# Nanobody swaps against a RelE/ParE family toxin

The target is a type II toxin-antitoxin system RelE/ParE family toxin from Planctomycetia: MKPARLHSLAQAEIVRAVAFYNDARAGLGDEFADEVEAAIARIERHPKAAPPDRNGYRKCVVGKRFPYAIFYYEYDAHVWVASVYHSSREPDAWTDRTPETGDSN

The starting nanobody, numbered sequentially along its chain: QVQLVESGGGLVQAGGSLRLSCAASGRSLRPYNFGWFRQAPGKEREFVAVVGGLLGRTDYAHSVKGRFTISRDNAKNTVYLQMNSLKPEDTAVYYCAVSVYGPSRDDYDYWGQGTQVTVSS

Here is the predicted structure of the unmutated complex.
Amino acid sequence: MKPARLHSLAQAEIVRAVAFYNDARAGLGDEFADEVEAAIARIERHPKAAPPDRNGYRKCVVGKRFPYAIFYYEYDAHVWVASVYHSSREPDAWTDRTPETGDSN
Amino acid sequence: QVQLVESGGGLVQAGGSLRLSCAASGRSLRPYNFGWFRQAPGKEREFVAVVGGLLGRTDYAHSVKGRFTISRDNAKNTVYLQMNSLKPEDTAVYYCAVSVYGPSRDDYDYWGQGTQVTVSS
């Protein structure tokens, strides 16, 4: 098991998505947050289970109800979540992100 | 709009305890990071503690580590600061704050109005 660390922009993406879904239906954003947390827990237990995607990252789909994926990279001591990204947006918006201080090992 | 209201401040003797609350109203703050800060008269505002929204991770200023505990109750949309073994140096106005980004000590989007904590010798 490797603990996850989130890029600050990945955190911001989650916050915005939760707000979007809560505005659409009361409580729906909290359900989205639960699905993201569950997906991160799966990544922590099995860092290599999700298929490779681009630039050495892996892609883990967030639940069937939400068109989001978690893009992450596995380091020796932790996994680094670069983005939680909506499938219908530009796919390369997050690929320039680099680990924040202390994230890369 | 998100509104943050602190409560639980007051006067306490050195060695005593207080529990501060920060109630958020408006919308769920489930994914947000919550921080506590304090400002003593004539001093700059300083970081006290943070709890992460999604992963629930905590961090503390060295001056309070082991004495203060931050926690959150998502059902009540409320964050707490349990302050034990209080010292006169802990005297300050305590503020809660919310950040969209990770556990930054300096980049918070919404602030409460503050609650006074006074620790007498």

All structures here are computed, and each effect comes from comparing predicted interfaces rather than from measurement.

## CDR1 and its surroundings

The first step gives the binder threonine in place of Ser28, valine in place of Pro31 and glutamate in place of Val100, which is predicted to benefit binding. Val31 lies against target Val15 and Val18, as proline did. Thr28 loses the hydrogen bond to target Asp30, and Glu100 only grazes target Val15, so the contacts don't explain the gain. All three swaps carry forward.

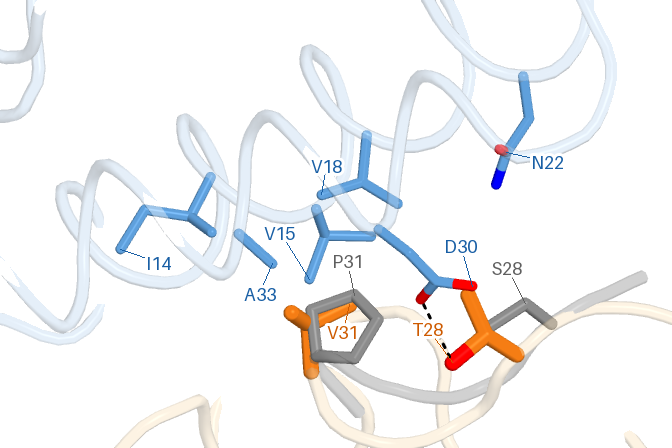
Val31 and Thr28 near target Val15, Val18 and Asp30, with old side chains gray, new ones orange and target residues blue. These views use one predicted model apiece and draw its polar contacts as dashes; the text counts only contacts that most of the models share.

With valine in place of Phe34 and glycine in place of Ser104, predicted association is favored over the best design so far. Neither position holds a steady target contact before or after, so any effect may be indirect, perhaps through loop shape. Both swaps stay.

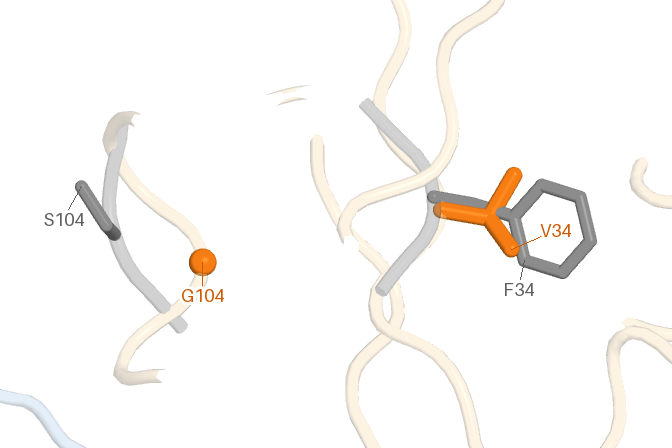
The swaps to Val34 and Gly104, with no target residue close enough to draw.

Put simply, arginine in place of Val31, asparagine in place of Tyr32 and phenylalanine in place of Gly53 should make the binder stick far less tightly. No reliable pose emerges. Val31 had been nestled against target Ile14, Val15 and Val18, its backbone hydrogen-bonded to Gln11, and Tyr32 also covered target Val15. That greasy patch probably suits neither replacement, though Phe53 could also crowd target Gln11.

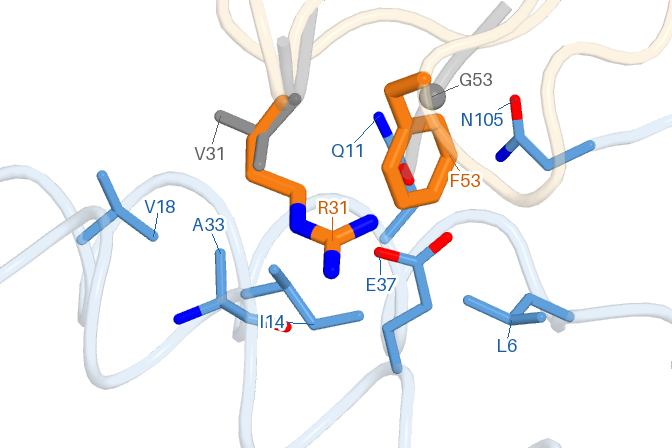
Arg31 and Phe53, overlaid on the earlier pose, near target Gln11, Ile14 and Val18.

## Where CDR2 and CDR3 meet the target

With aspartate in place of Arg57, isoleucine in place of Tyr101 and threonine in place of Pro103, the modelled complex holds about as before. Arg57's likely repulsion with target Arg5 goes, but so do Tyr101's contacts with target Ala12 and Arg16 and Pro103's with Ser8. These may cancel, or each may matter little. Nothing is kept.

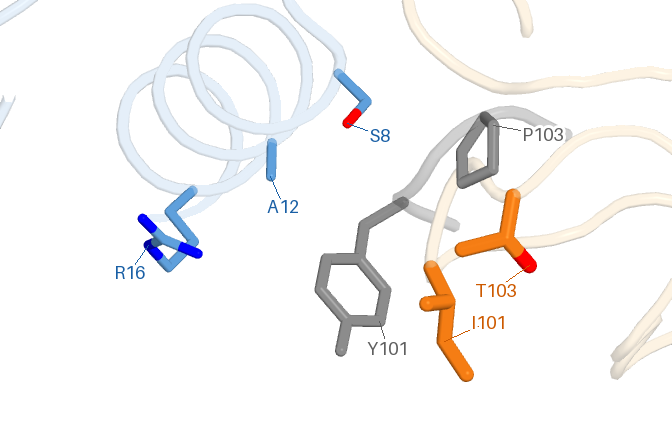
Ile101 and Thr103 near target Ser8, Ala12 and Arg16.

Asparagine in place of Asp59, glutamine in place of Tyr101 and serine in place of Pro103 make little difference to predicted binding. Binder Asn59 gains a hydrogen bond, and binder Arg105 a salt bridge, to Asp103 in the target's tail, while Gln101 loses the tyrosine's contacts. The new polar links bring no net gain, and the swaps are dropped.

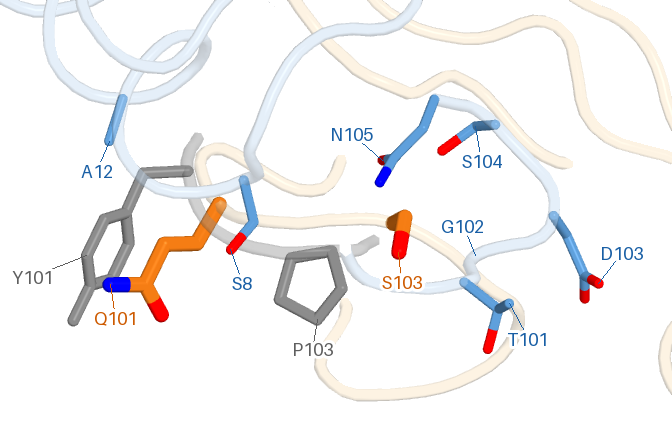
Binder Ser103 and Gln101 near target Ser8, Ala12 and Asp103.

For the binder carrying isoleucine in place of Thr28, phenylalanine in place of Leu54 and asparagine in place of Tyr101, predicted association is disfavored. Leu54 rested on target Val36 and Glu37, and Phe54 reaches Ile14, Ala33 and Ile40 as well. However, Ile28 and Asn101 lose touch with the target, and binder Val31 comes off target Ile14. The ring may be displacing its neighbors.

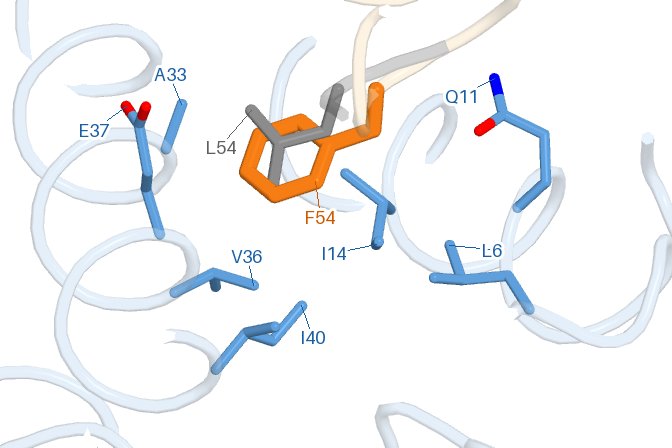
Phe54 among target Ile14, Ala33, Val36, Glu37 and Ile40.

Phenylalanine in place of Leu54 and glutamine in place of Leu55 are expected to make the binder stick much less tightly. The ring again spreads onto target Ile14 and Ala33. Leu55 covered target Ala4, Leu6 and Ile40, whereas Gln55 misses Ile40. A polar amide plausibly suits this hydrophobic surface poorly, though its share of the loss is unknown.

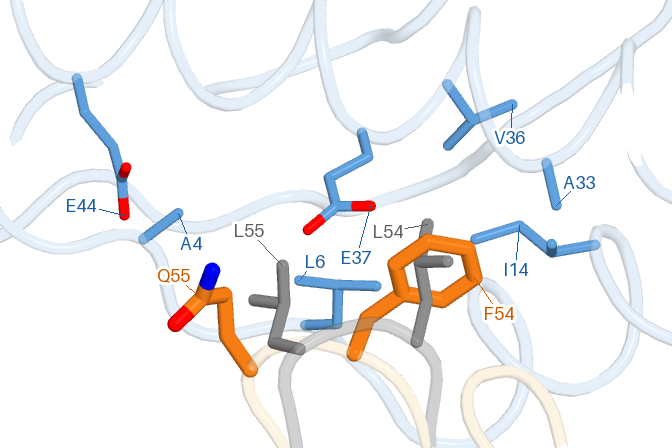
Phe54 and Gln55 near target Ala4, Leu6, Ile14 and Val36.

With glycine in place of Asn33 and asparagine in place of Leu54, the predicted complex weakens sharply. Asn33 only brushed target Gln11, and Gly33 makes no steady contact. Asn54 leaves target Val36 and Glu37 for Ile14. Lost hydrophobic packing is a likely cause, although glycine could also loosen CDR1.

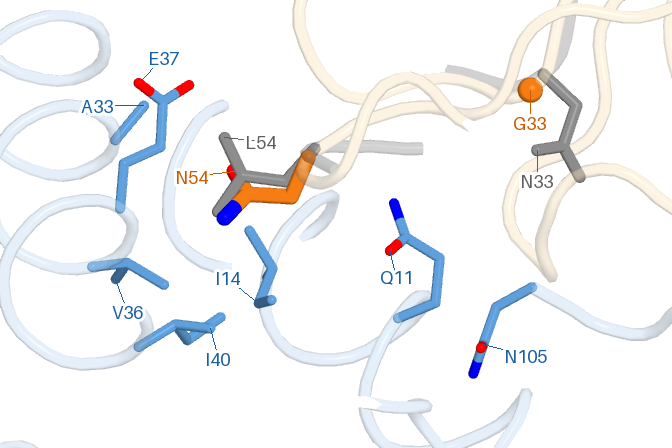
Asn54 and Gly33 near target Gln11, Ile14, Val36 and Glu37.

Aspartate in place of Glu100 and valine in place of Gly102 are inconsequential for predicted binding. The old residues only skimmed target Val15 and Ser8, respectively, and the new ones make no steady contact, so little seems to be at stake. The best design so far stands.

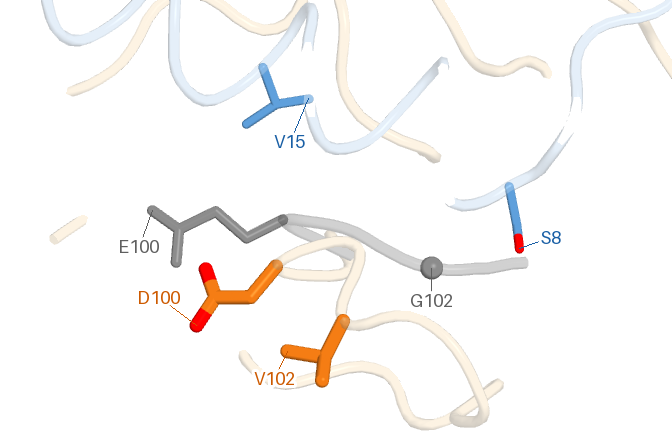
Asp100 and Val102 near target Ser8 and Val15.

## The helical face and its edges

For the binder carrying leucine in place of each of Arg30, Tyr32 and Asp59, predicted association is strongly disfavored, with no dependable pose. Arg30 had rested on target Ala33 and formed salt bridges with Asp34 and Glu37, which leucine cannot do. Tyr32's ring also leaves target Val15, while Asp59 had no steady contact to lose.

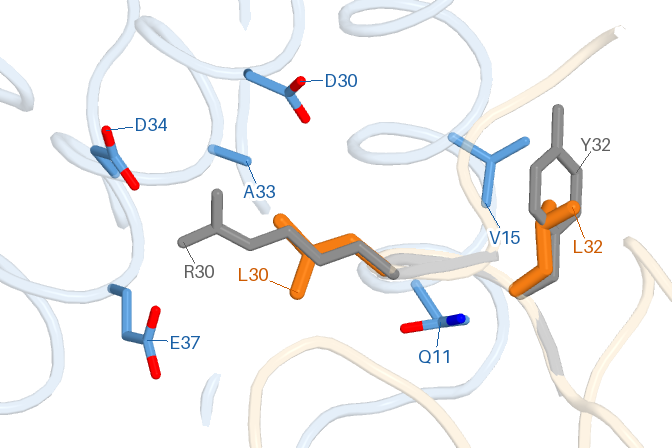
Leu30 and Leu32, overlaid on the earlier pose, near target Val15, Asp34 and Glu37.

Put simply, aspartate in place of Arg57 and glycine in place of Tyr101 should leave the binder sticking about as before. Asp57 removes the like-charge pairing with target Arg5 but finds no partner, and Gly101 only grazes target Ser8 and Ala12. The tyrosine again looks dispensable. Neither swap is kept.

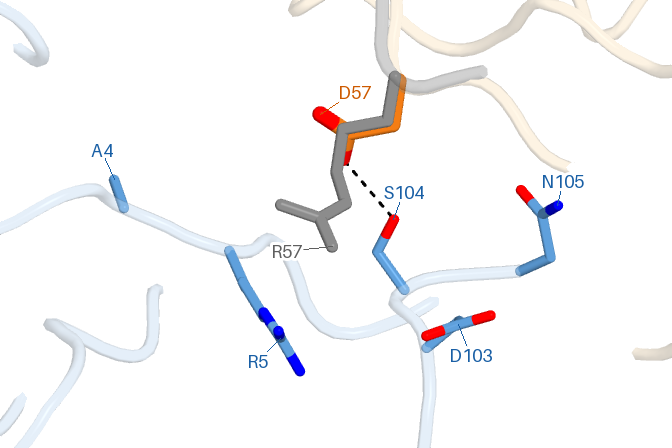
Asp57 near target Ala4, Arg5 and Asn105.

Owing to alanine in place of Leu54 and isoleucine in place of Arg57, the modelled complex weakens greatly and has no convincing pose. Since earlier steps tolerate losing Arg57, suspicion falls on Ala54, which is probably too short to cover target Val36 and Glu37.

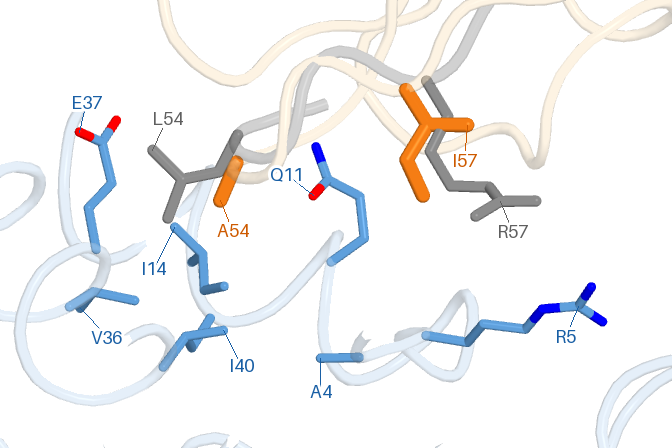
Ala54 and Ile57 near target Arg5, Val36 and Glu37.

Histidine in place of Arg30 and proline in place of Tyr32 are very harmful to predicted binding, leaving the pose uncertain. Histidine is shorter and mostly neutral, a poor stand-in for arginine beside target Asp34 and Glu37. Proline removes the ring on target Val15 and may distort CDR1.

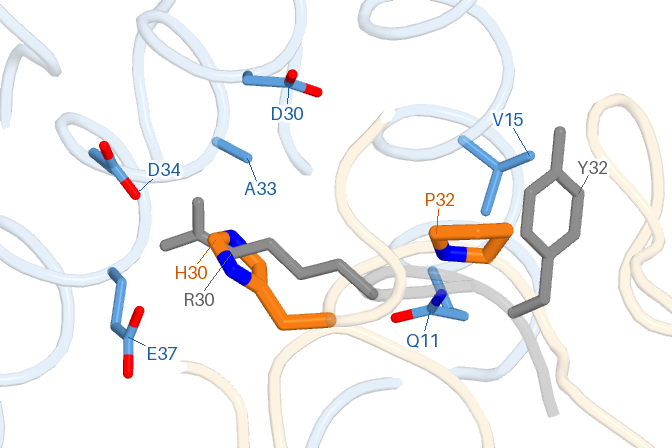
His30 and Pro32 near target Val15, Asp34 and Glu37.

With valine in place of Thr28, alanine in place of Leu54 and glutamine in place of Gly102, predicted association falls far below the best design so far. The binder finds no reliable placement. Thr28 and Gly102 touched the target only lightly, so the loss of leucine from target Val36 and Glu37 is again the likeliest explanation.

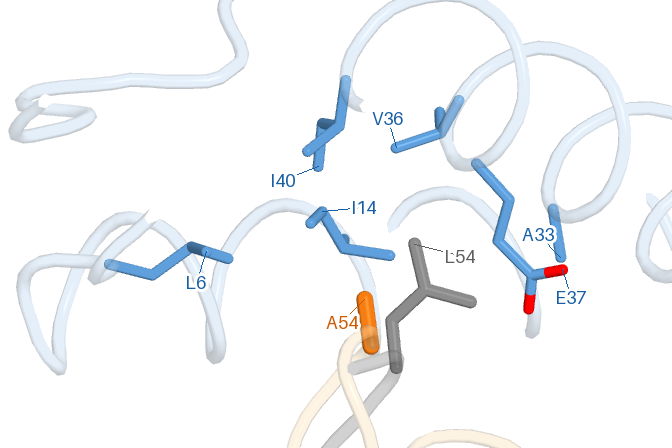
Ala54 near target Ile14, Val36, Glu37 and Ile40.

Tryptophan in place of Val31 and lysine in place of Asp59 should make the binder stick far less tightly, and no trustworthy pose results. Tryptophan is hydrophobic but probably too bulky for valine's seat against target Ile14, Val15 and Val18. Asp59 had no steady contact, though reversing its charge could contribute.

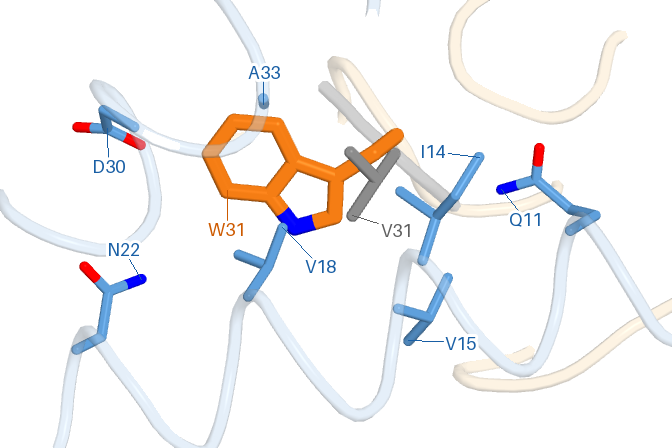
Trp31 near target Gln11, Ile14, Val15 and Val18.

## The target's tail and neighboring helices

Owing to serine in place of Tyr101 and valine in place of Pro103, the predicted complex strengthens. Ser101 trades target Ala12 and Arg16 for Ser8, while Val103 moves from target Ser8 to Asn105 at the chain's end. Binder Arg57 now hydrogen-bonds to that asparagine, and binder Glu100 forms a backbone-to-backbone hydrogen bond with target Ala12. CDR3 seems to settle better, but earlier swaps that shrink Tyr101 bring no gain, so small size alone is not enough. Both swaps carry forward.

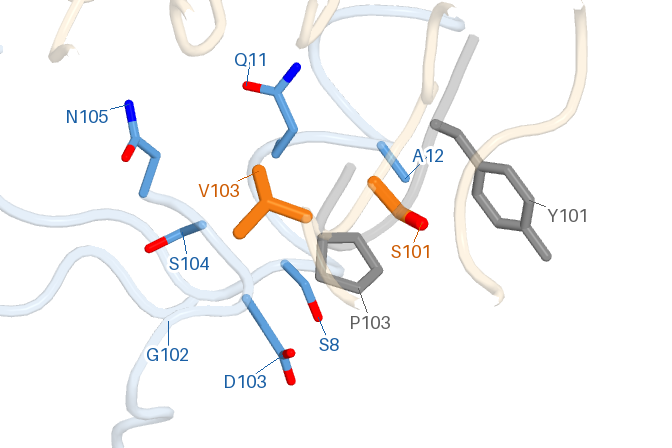
Binder Ser101 and Val103 near target Ser8, Ala12 and Asn105.

Isoleucine in place of Arg30 and threonine in place of Val50 do severe harm to predicted binding, and no clear pose remains. In the best design so far, Arg30 pairs with target Asp30 as well as Asp34 and Glu37, whereas Val50 merely brushes target Asn105. Removing the positive charge from that acidic cluster is the likelier cause.

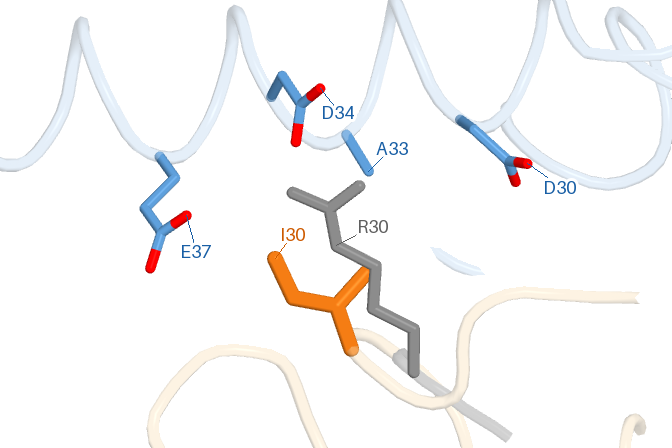
Binder Ile30 near target Asp30, Ala33, Asp34 and Glu37.

For the binder carrying asparagine in place of Arg57 and tyrosine in place of Ser101, predicted association is strongly disfavored. Tyr101 returns to target Ala12 and Arg16, but binder Glu100 loses its backbone bond to Ala12, and Asn57 lacks arginine's bonds to target Asn105. Arg57, replaceable earlier, may matter more once it holds the tail.

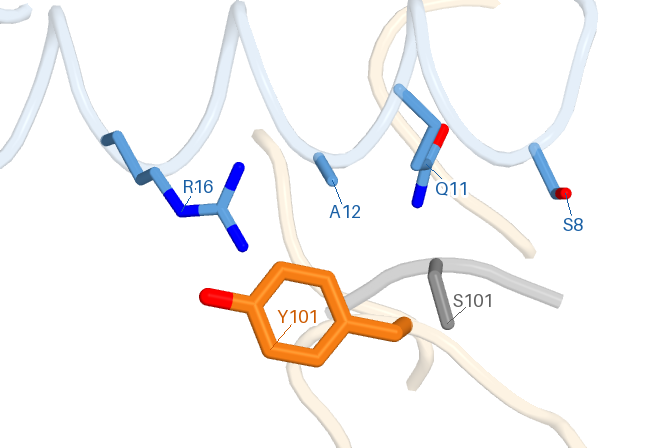
Tyr101 near target Ser8, Ala12 and Arg16.

Put simply, lysine in place of Arg30, isoleucine in place of Leu54 and arginine in place of Gly102 should make the binder stick much less tightly. Lys30 keeps the salt bridges to target Asp34 and Glu37 but loses Asp30 and Ala33. Ile54 gains target Leu6, Ile14 and Ala33 but leaves Val36. Arg102 finds no partner, and the binder's backbone bonds to target Ala12 and Asn105 disappear. Similar chemistry may not be enough at positions 30 and 54, though Arg102 could be responsible too.

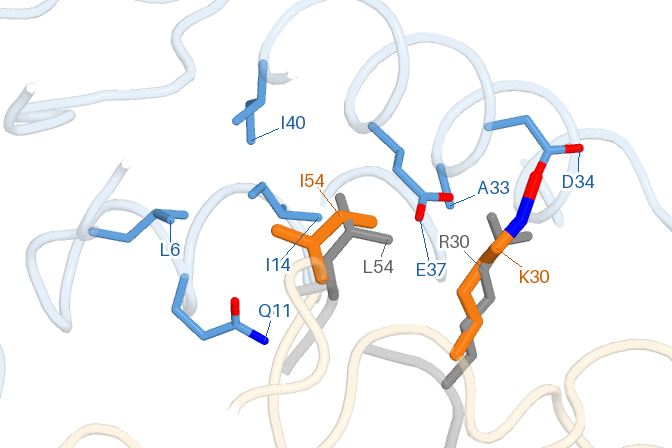
Ile54 and Lys30 near target Leu6, Ile14, Asp34 and Glu37.

## What this target wants

The best design overall carries Thr28, Val31, Val34, Glu100, Ser101, Val103 and Gly104. It is predicted to bind far better than the starting design, with a moderately confident interface.

Its sequence: QVQLVESGGGLVQAGGSLRLSCAASGRTLRVYNVGWFRQAPGKEREFVAVVGGLLGRTDYAHSVKGRFTISRDNAKNTVYLQMNSLKPEDTAVYYCAVSESGVGRDDYDYWGQGTQVTVSS

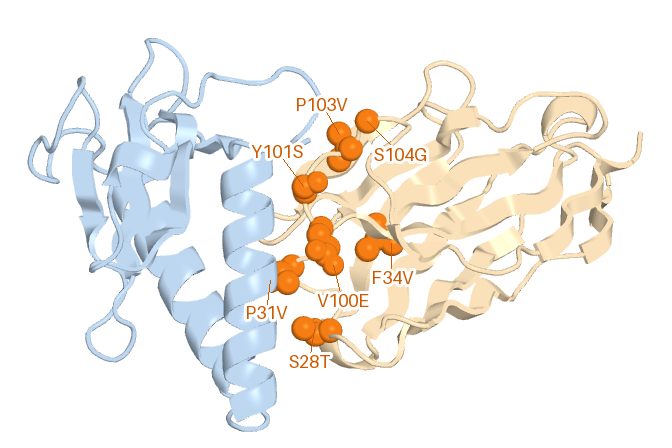
The final complex, with the target pale blue, the binder pale orange and side chains that differ from the start as orange spheres.

Every step changes several residues, so preferences at single positions are inferences. The predictions favor arginine at binder position 30, facing target Asp30, Asp34 and Glu37. Binder Arg27 adds a salt bridge to target Asp23, though no step tests it. On the hydrophobic surface, they favor a compact valine at 31 against target Ile14, Val15 and Val18, with Tyr32 alongside. They also favor leucines at 54 and 55, covering target Val36, Leu6 and Ile40.

In CDR3, they favor Ser101 together with Val103, an arrangement in which Glu100's backbone reaches target Ala12 and binder Arg57 holds target Asn105.

The changes to avoid, on these predictions, are replacing Arg30 or Tyr32, putting bulk at 31, making 55 polar, and moving away from leucine at 54, even to a residue that touches more of the target.